Swapping residues in a nanobody against a DUF2203 family protein

The target is a DUF2203 family protein from Acidobacteriota: MPQRNPNQQKPRIFTLEEARQLVPWLMEASREAEARVFEIQQKAKDTRGAQTRSQRIIQYWAETVTKLGAEPKQPFTVDFDSGKDYFCWEYPEEDIYFRHDYHLGYAGRYRIEDSE

The starting nanobody, numbered sequentially like the target: QVQLQESGGGVVGPGGSLRLACAFSGRISGLYVMAWFRQTPGEERDFVAAISWASGNTSYGDFVEGRFTITRDNAKNTVNLQMNFLKPEDTADYYCAAKPWYTFSDKYDYWGQGTQVTVSS

Modelled complex:
């Protein structure tokens, strides 16, 4: 029986360096998604169609982040499981500067420099 | 909650200039689109300009015809509207508005109280 998706895999665990290596790609993917949604919202004549198209763009972005092993949150926030908390990135931050506890979420973000 | 406060409205002669500012406070996770709308008594609200908070991409209503410029200052949490070559038909209440960028363009979640612009002829 072919397996297409592992259904028992644990989330990927990242070192800070591994997560930082993904930032250039996340910047470009997020920039493209944001720009397309902004244009749709500004030019659309049909509210329902524009919302549907925007949601599909956001969903594709989220699926792409998930394929990298990271956790997409609200557009365009991405969490990277460190094994003890999350490294946290939000477009258009140029690097990963923040982390937060598993249960506190984005509101609990603090700067990583304390861990170096 | 996000709070928006406009300033910079006033009275100016035709051909004059005004600079409106919108300051926002509070915090919403995610990215915002910030916009200006205007309304004269008895008429529907008109879209003036919008800017993406993250990328700085802009859009303008057709009647602007290059006369207005929207800009943002992320450090000060402000959005500005530079209005040049003002005409009597630009007389209106001007409103700052904000929304999550994935929401349809005319459904803004947050609105200021407005600032009056009067172009006296």
């Amino acid at each position: 029986m072919p397996q297409r998706n592992p259904n028992q895999q644990k989330p990927r665990i990242f070192t800070l360096e591994e997560a930082r290596q993904l930032v250039p790609w996340l910047m470009e993917a997020s920039r493209e998604a944001e720009a397309r949604v902004f244009e749709i919202q500004q030019k659309a004549k049909d509210t329902r169609g524009a919302q549907t198209r925007s949601q599909r763009i956001i969903q594709y972005w989220a699926e792409t982040v998930t394929k990298l092993g990271a956790e997409p949150k609200q557009p365009f926030t991405v969490d990277f499981d460190s094994g003890k908390d999350y490294f946290c990135w939000e477009y258009p931050e140029e690097d990963i500067y923040f982390r937060h506890d598993y249960h506190l979420g984005y509101a609990g973000r603090y700067r990583i420099e304390d861990s170096e | 909650q996000v709070q928006l406060q406009e300033s910079g409205g006033g009275v100016v002669g035709p051909g004059g200039s005004l600079r409106l500012a919108c300051a926002f406070s509070g915090r919403i996770s995610g990215l915002y689109v910030m916009a200006w709308f205007r309304q004269t008594p008895g008429e529907e609200r008109d879209f003036v300009a919008a800017i993406s908070w993250a990328s700085g991409n802009t859009s303008y209503g057709d009647f602007v015809e290059g006369r207005f410029t929207i800009t943002r200052d992320n450090a000060k949490n402000t959005v500005n509207l530079q209005m040049n070559f003002l005409k009597p038909e630009d007389t209106a209440d001007y409103y700052c508005a904000a929304k999550p960028w994935y929401t349809f363009s005319d459904k803004y979640d947050y609105w200021g109280q407005g600032t009056q612009v009067t172009v006296s002829s």

All structures and effects here are computed predictions, not measurements.

The first variant combines Val33Glu, Ser55Pro, Phe104Met and Ser105Arg. Val33 rests on target Phe38, Ser55 hydrogen-bonds to target Glu34, Phe104 lies against target Ala44 and Thr47, and Ser105 grazes target Gln41. From what the model says, these swaps likely diminish binding, so the starting design remains the incumbent. No reliable pose emerges, but proline cannot supply serine's hydrogen bond, and glutamate may suit an aromatic neighbor poorly.

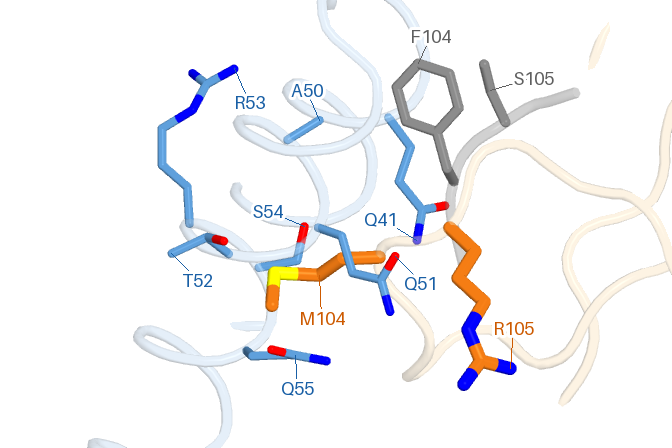
Phe104Met and Ser105Arg overlaid on the earlier pose near target Gln41 and Gln51, with old side chains gray, new ones orange and target residues blue. Here and below, any dashes link polar atoms that lie close in one sampled model; the text goes by what most predictions agree on, which may be fewer bonds.

Next come Leu31Ile, Val33Thr and Phe104Asp, at positions touching target Phe76 and Tyr91, Phe38, and Ala44 and Thr47, respectively. With these in place, the binder appears to underperform the incumbent. Its placement is uncertain; making two nonpolar contacts more polar may be the cost.

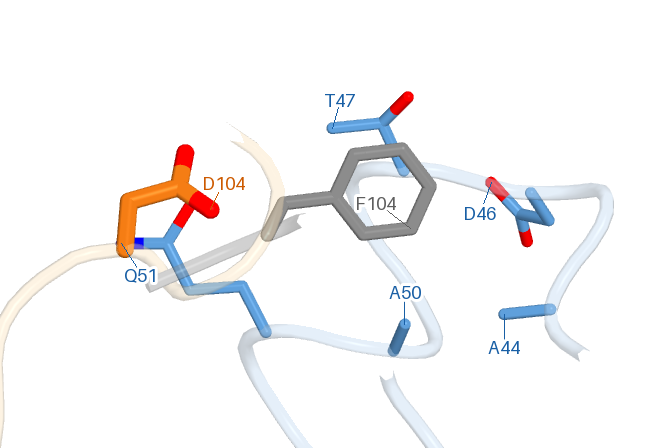
Phe104Asp overlaid on the earlier pose near target Ala44, Asp46 and Thr47.

Ser52Ala, Ser59Tyr and Ser105Glu replace three serines. Ser52 hydrogen-bonds to target Glu34 and touches Phe38, Ser59 meets target Phe38 and Gln42, and Ser105 skims target Gln41. Together they are a predicted setback for binding. Without a dependable pose, no single swap can be blamed.

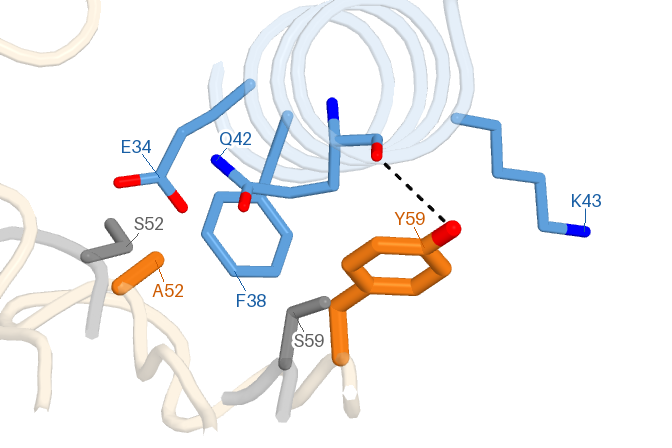
Ser59Tyr and Ser52Ala near target Glu34, Phe38 and Gln42.

Ser55Lys, Thr58Ser and Tyr102Pro alter a hydrogen-bond partner of target Glu34, a faint contact with target Phe38, and a residue whose backbone bonds to target Gln41. With these applied, binding is presumably reduced. The pose is unresolved, though proline, which restricts the backbone and lacks an amide hydrogen, could disturb CDR3, the third binding loop.

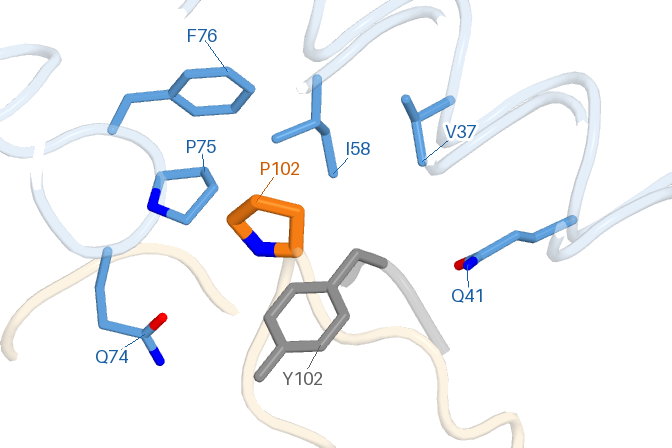
Tyr102Pro near target Val37, Gln41 and Ile58.

Another variant carries Arg27Leu, Leu31Phe, Ala50Gly and Ser52Tyr. Arg27 brushes target Tyr106 and Ala50 brushes target Phe38 and Gln42, while Leu31 sits against target Phe76 and Tyr91, and Ser52 against target Glu34 and Phe38. Set against the incumbent, its predicted binding is inferior. No trustworthy complex forms, perhaps because two added rings crowd occupied sites.

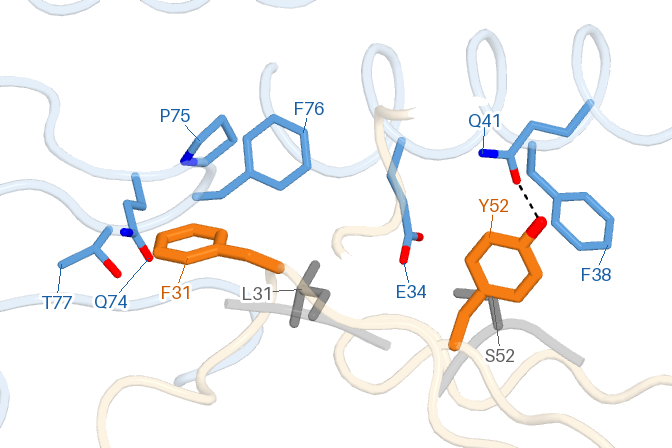
Leu31Phe and Ser52Tyr near target Glu34, Phe38 and Phe76.

Gly30Asn, Leu31Tyr, Ser59Trp and Lys99Arg each enlarge a contact residue. Gly30's backbone bonds to target Glu90, Leu31 meets target Phe76 and Tyr91, Ser59 meets target Phe38 and Gln42, and Lys99 hydrogen-bonds to target Gln41. They make for a worse binder in the prediction. Crowding is again plausible, with no firm pose to confirm it.

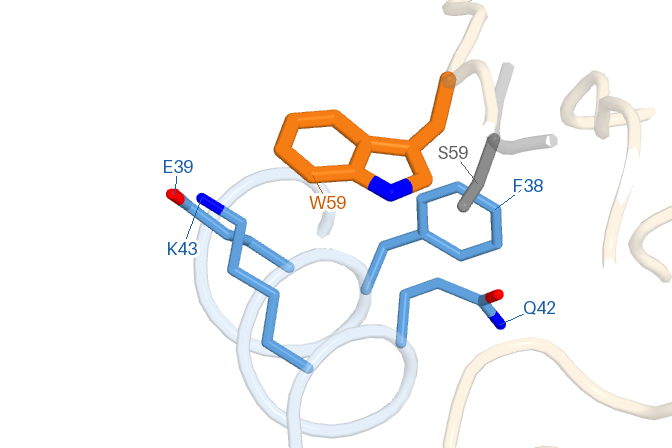
Ser59Trp near target Phe38, Glu39 and Gln42.

Gly30Phe, Ser52Gly and Asn57Thr change the residues bonded to target Glu90 and Glu34, plus Asn57, which leans on target Phe38. The model suggests they weaken binding. It cannot place this variant with confidence, leaving the cause open.

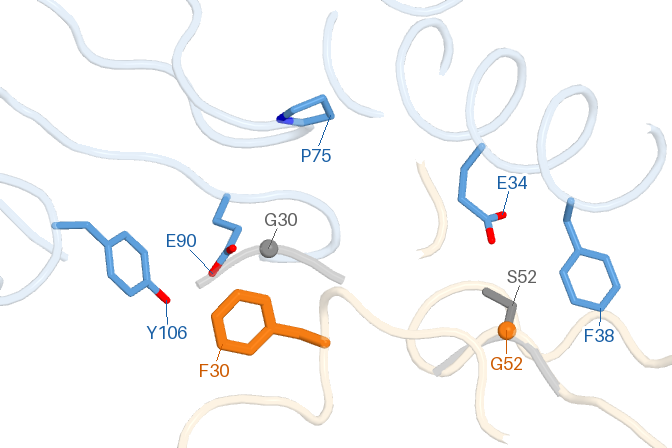
Gly30Phe and Ser52Gly overlaid on the earlier pose near target Glu34, Phe38 and Glu90.

Asn57Arg, Tyr102Trp and Phe104Gly follow. Asn57 touches target Phe38, Tyr102's backbone bonds to target Gln41, and Phe104 covers target Ala44 and Thr47. With these in place, the binder appears to outbind the incumbent, and replaces it. Arg57 lies along target Ala35 and Phe38 and forms a salt bridge with Glu39, despite the like charge of target Arg31 nearby. Trp102 meets target Ile58, and its backbone bonds to Gln51. Gly104 makes only glancing contacts, and Gly30 loses its bond to target Glu90. The charge pair and larger ring may outweigh the losses, though neither is tested alone.

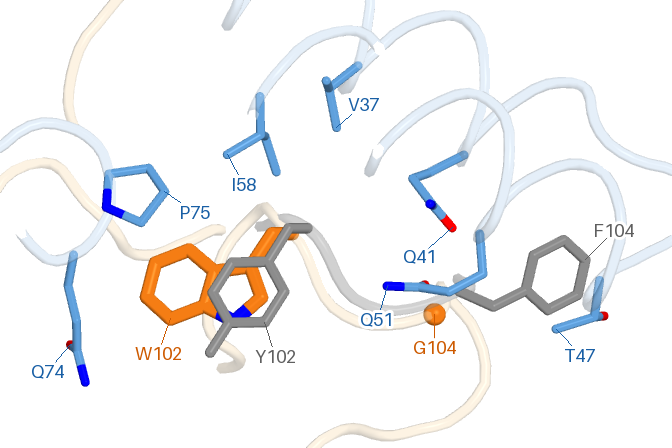
Tyr102Trp and Phe104Gly near target Gln41, Gln51 and Ile58.

On this new background come Leu31Val, Ala54Lys, Arg57Ala and Trp101Ser. Leu31 now touches target Pro75, Ala54 touches target Tyr91 and Pro92, Arg57 pairs with target Glu39, and Trp101 spans target Glu34, Val37, Ile58, Pro75 and Phe76. The set is a predicted setback. No convincing pose remains, plausibly because a salt bridge and a broad aromatic contact vanish together.

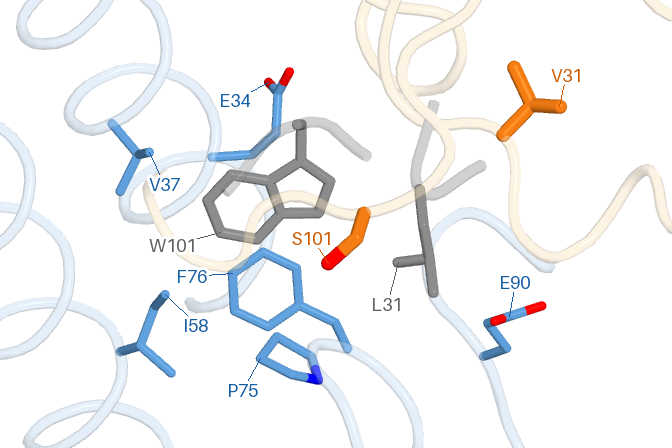
Trp101Ser and Leu31Val overlaid on the earlier pose near target Val37, Ile58, Pro75 and Phe76.

Ala54Trp alone replaces the methyl group facing target Tyr91 and Pro92. With it applied, binding is presumably much reduced. The pose becomes unreliable, suggesting that a broad, rigid ring does not fit beside this target loop.

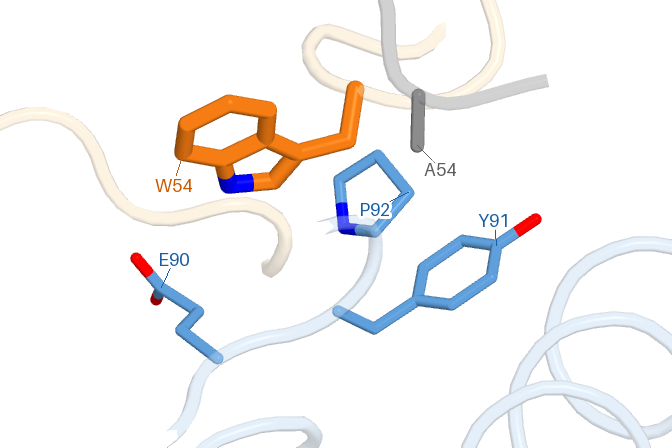
Ala54Trp near target Glu90, Tyr91 and Pro92.

The next variant has Ser29Asp, Ser52Leu, Thr103Lys and Gly104Leu. Ser29 grazes target Glu90 and Tyr106, Ser52 contacts target Glu34 and Phe38, and Thr103 and Gly104 skim target Gln41 and Gln51. Compared with the incumbent, its computed binding is far inferior. Lacking a credible pose, we can only suspect crowding, or repulsion between Asp29 and target Glu90.

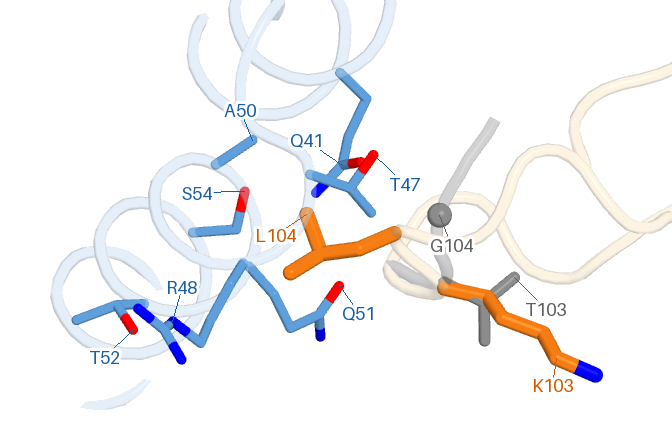
Gly104Leu and Thr103Lys overlaid on the earlier pose near target Gln41, Thr47 and Gln51.

Tyr32Lys, Ser52Ala, Ala54Lys and Asp106Asn come next. Tyr32 has no consistent partner, Ser52 bonds to target Glu34 beside Phe38, Ala54 meets target Tyr91 and Pro92, and Asp106 brushes target Thr47. These make for a better predicted binder, which becomes the incumbent. Lys54 forms a salt bridge with target Glu90, which Lys32 just reaches. Ala52 gives up the hydrogen bond but stays against target Phe38, and Asn106 grazes target Gln41 and Thr47. Elsewhere, binder Ala50 settles against target Phe38 and Gln42, Arg57 bonds to target Arg31's backbone, and Trp101 leaves target Ile58. Charge complementarity probably helps. Ser52Ala and Ala54Lys both appeared in losing variants, so a group's failure need not condemn each member.

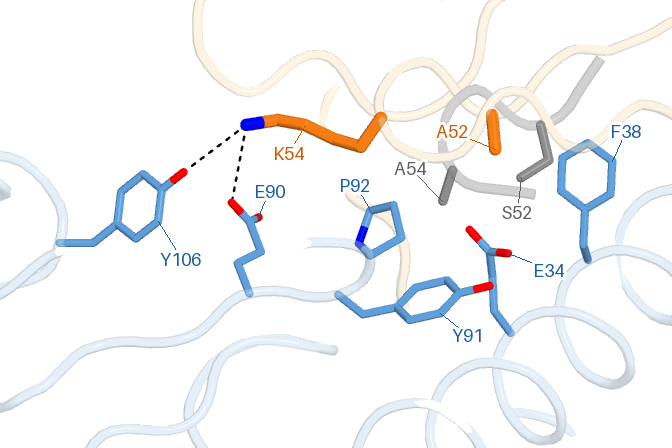
Ala54Lys and Ser52Ala near target Glu34, Phe38 and Glu90.

Asn106Ser shortens a side chain that only brushes target Gln41 and Thr47. From what the model says, it likely has no effect on binding, and the incumbent keeps Asn106. Ser106 finds no lasting partner, so those light contacts seem to matter little at this stage.

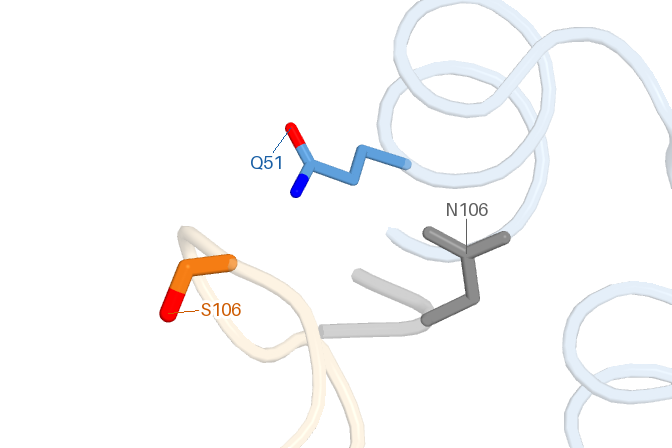
Asn106Ser near target Gln51, with the old binder overlaid on the new pose.

Ser105Gly removes a side chain that skims target Gln41 and Gln51. With it in place, the binder appears to outbind the incumbent, and the swap is kept. Gly105 lightly touches the same pair plus target Ala50. That small difference hardly explains the gain; a second consecutive glycine may let CDR3 settle more comfortably.

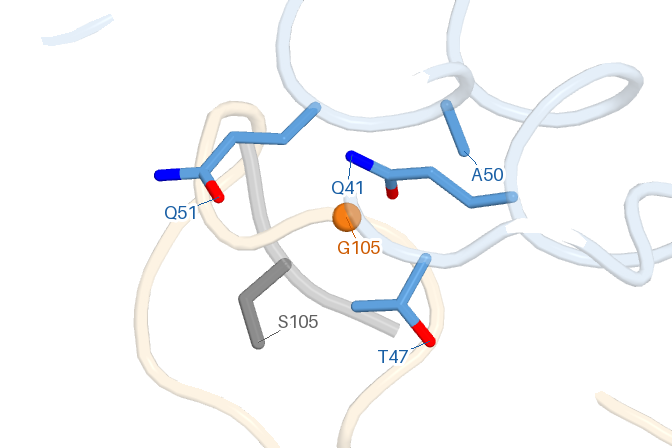
Ser105Gly near target Gln41, Ala50 and Gln51.

Lys54Arg, Ser59Leu, Gly105Asn and Tyr108Trp arrive together. Lys54 pairs with target Glu90, Ser59 meets target Phe38 and Gln42, Gly105 grazes target Gln41, Ala50 and Gln51, and Tyr108 hydrogen-bonds to target Gln42. They are a predicted setback for binding. Arg54 bridges both target Glu90 and Glu93, Leu59 keeps serine's partners, and Ser55 gains target Pro92. However, Trp108 loses steady contact and Asn105 only brushes target Gln51. Losing the tyrosine's hydrogen bond and the glycine's flexibility may outweigh the extra salt bridge.

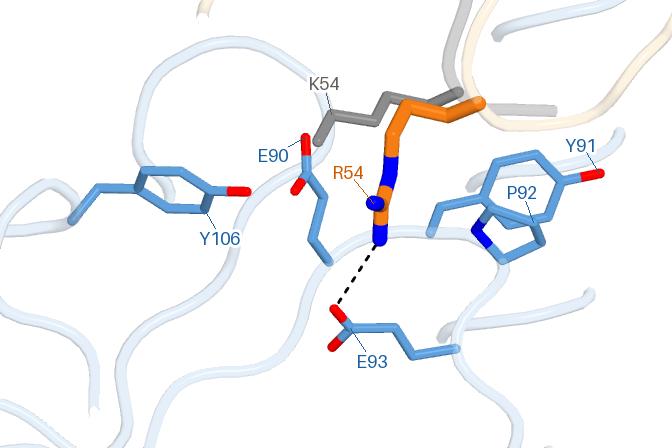
Lys54Arg near target Glu90 and Glu93.

Ser59Pro, Thr103Pro and Tyr108Ser change residues contacting target Phe38 and Gln42, Gln55 and Ile58, and Gln42, respectively. With these applied, binding is presumably sharply reduced. The pose shifts: Pro59 keeps its neighbors, Pro103 moves to target Val37 and Ser54, Ser108 loses steady contact, and binder Ala50 leaves target Phe38 and Gln42. New contacts, including Tyr60's backbone bond to target Gln42, apparently fail to compensate. The prolines may distort the binding surface, and Tyr108's hydrogen bond is lost again.

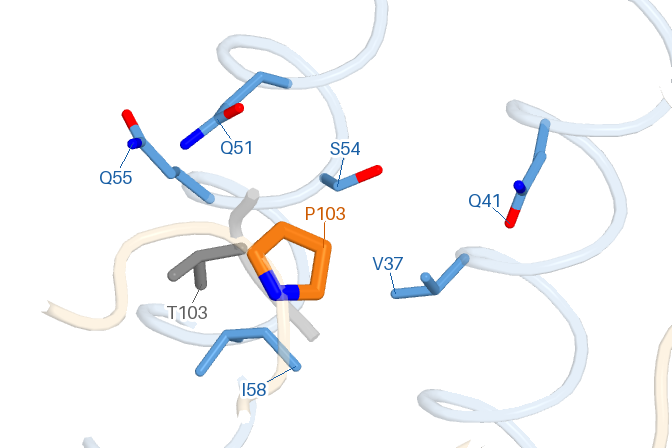
Thr103Pro near target Val37, Ser54 and Ile58.

The best design overall carries Tyr32Lys, Ser52Ala, Ala54Lys, Asn57Arg, Tyr102Trp, Phe104Gly, Ser105Gly and Asp106Asn. It has a confidently modelled interface and is predicted to bind far better than the start: QVQLQESGGGVVGPGGSLRLACAFSGRISGLKVMAWFRQTPGEERDFVAAIAWKSGRTSYGDFVEGRFTITRDNAKNTVNLQMNFLKPEDTADYYCAAKPWWTGGNKYDYWGQGTQVTVSS

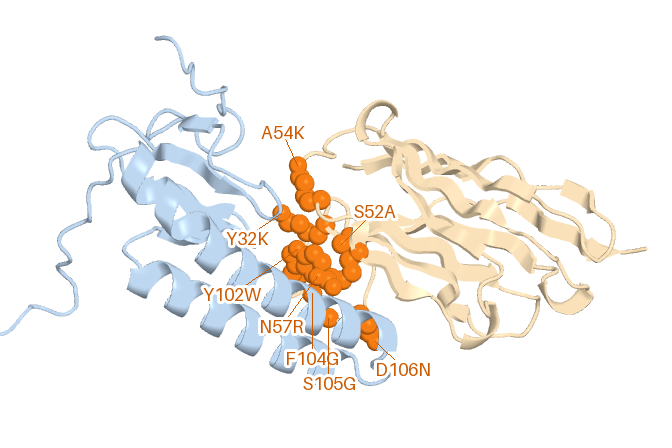
The final complex, with the target pale blue, the binder pale orange and changed side chains as orange spheres.

The predictions favor surrounding target Phe38 with compact binder residues: Val33, Ala50, Ala52 and Ser59. They favor long, positive side chains facing the target's glutamates, with Lys54 pairing with Glu90 and Arg57 now pairing with Glu34, which also accepts a hydrogen bond from binder Ser55. A large aromatic suits the patch formed by target Val37, Phe38, Pro75 and Phe76. Binder Trp102 ends up there, its backbone bonded to target Gln41, while Trp101 touches target Gln74.

The rest of CDR3 appears best served by Thr103 against target Gln55 and Ile58, glycines at 104 and 105, and Tyr108 bonded to target Gln42. Binder Asn106 finally hydrogen-bonds to target Thr47 and the backbone of Ala44, although serine did about as well before Gly105 arrived. The predictions disfavor tryptophan at binder position 54. Less certainly, since these swaps came in groups, they argue against bulk at 52 and 59, new prolines at the interface, and replacing Tyr108.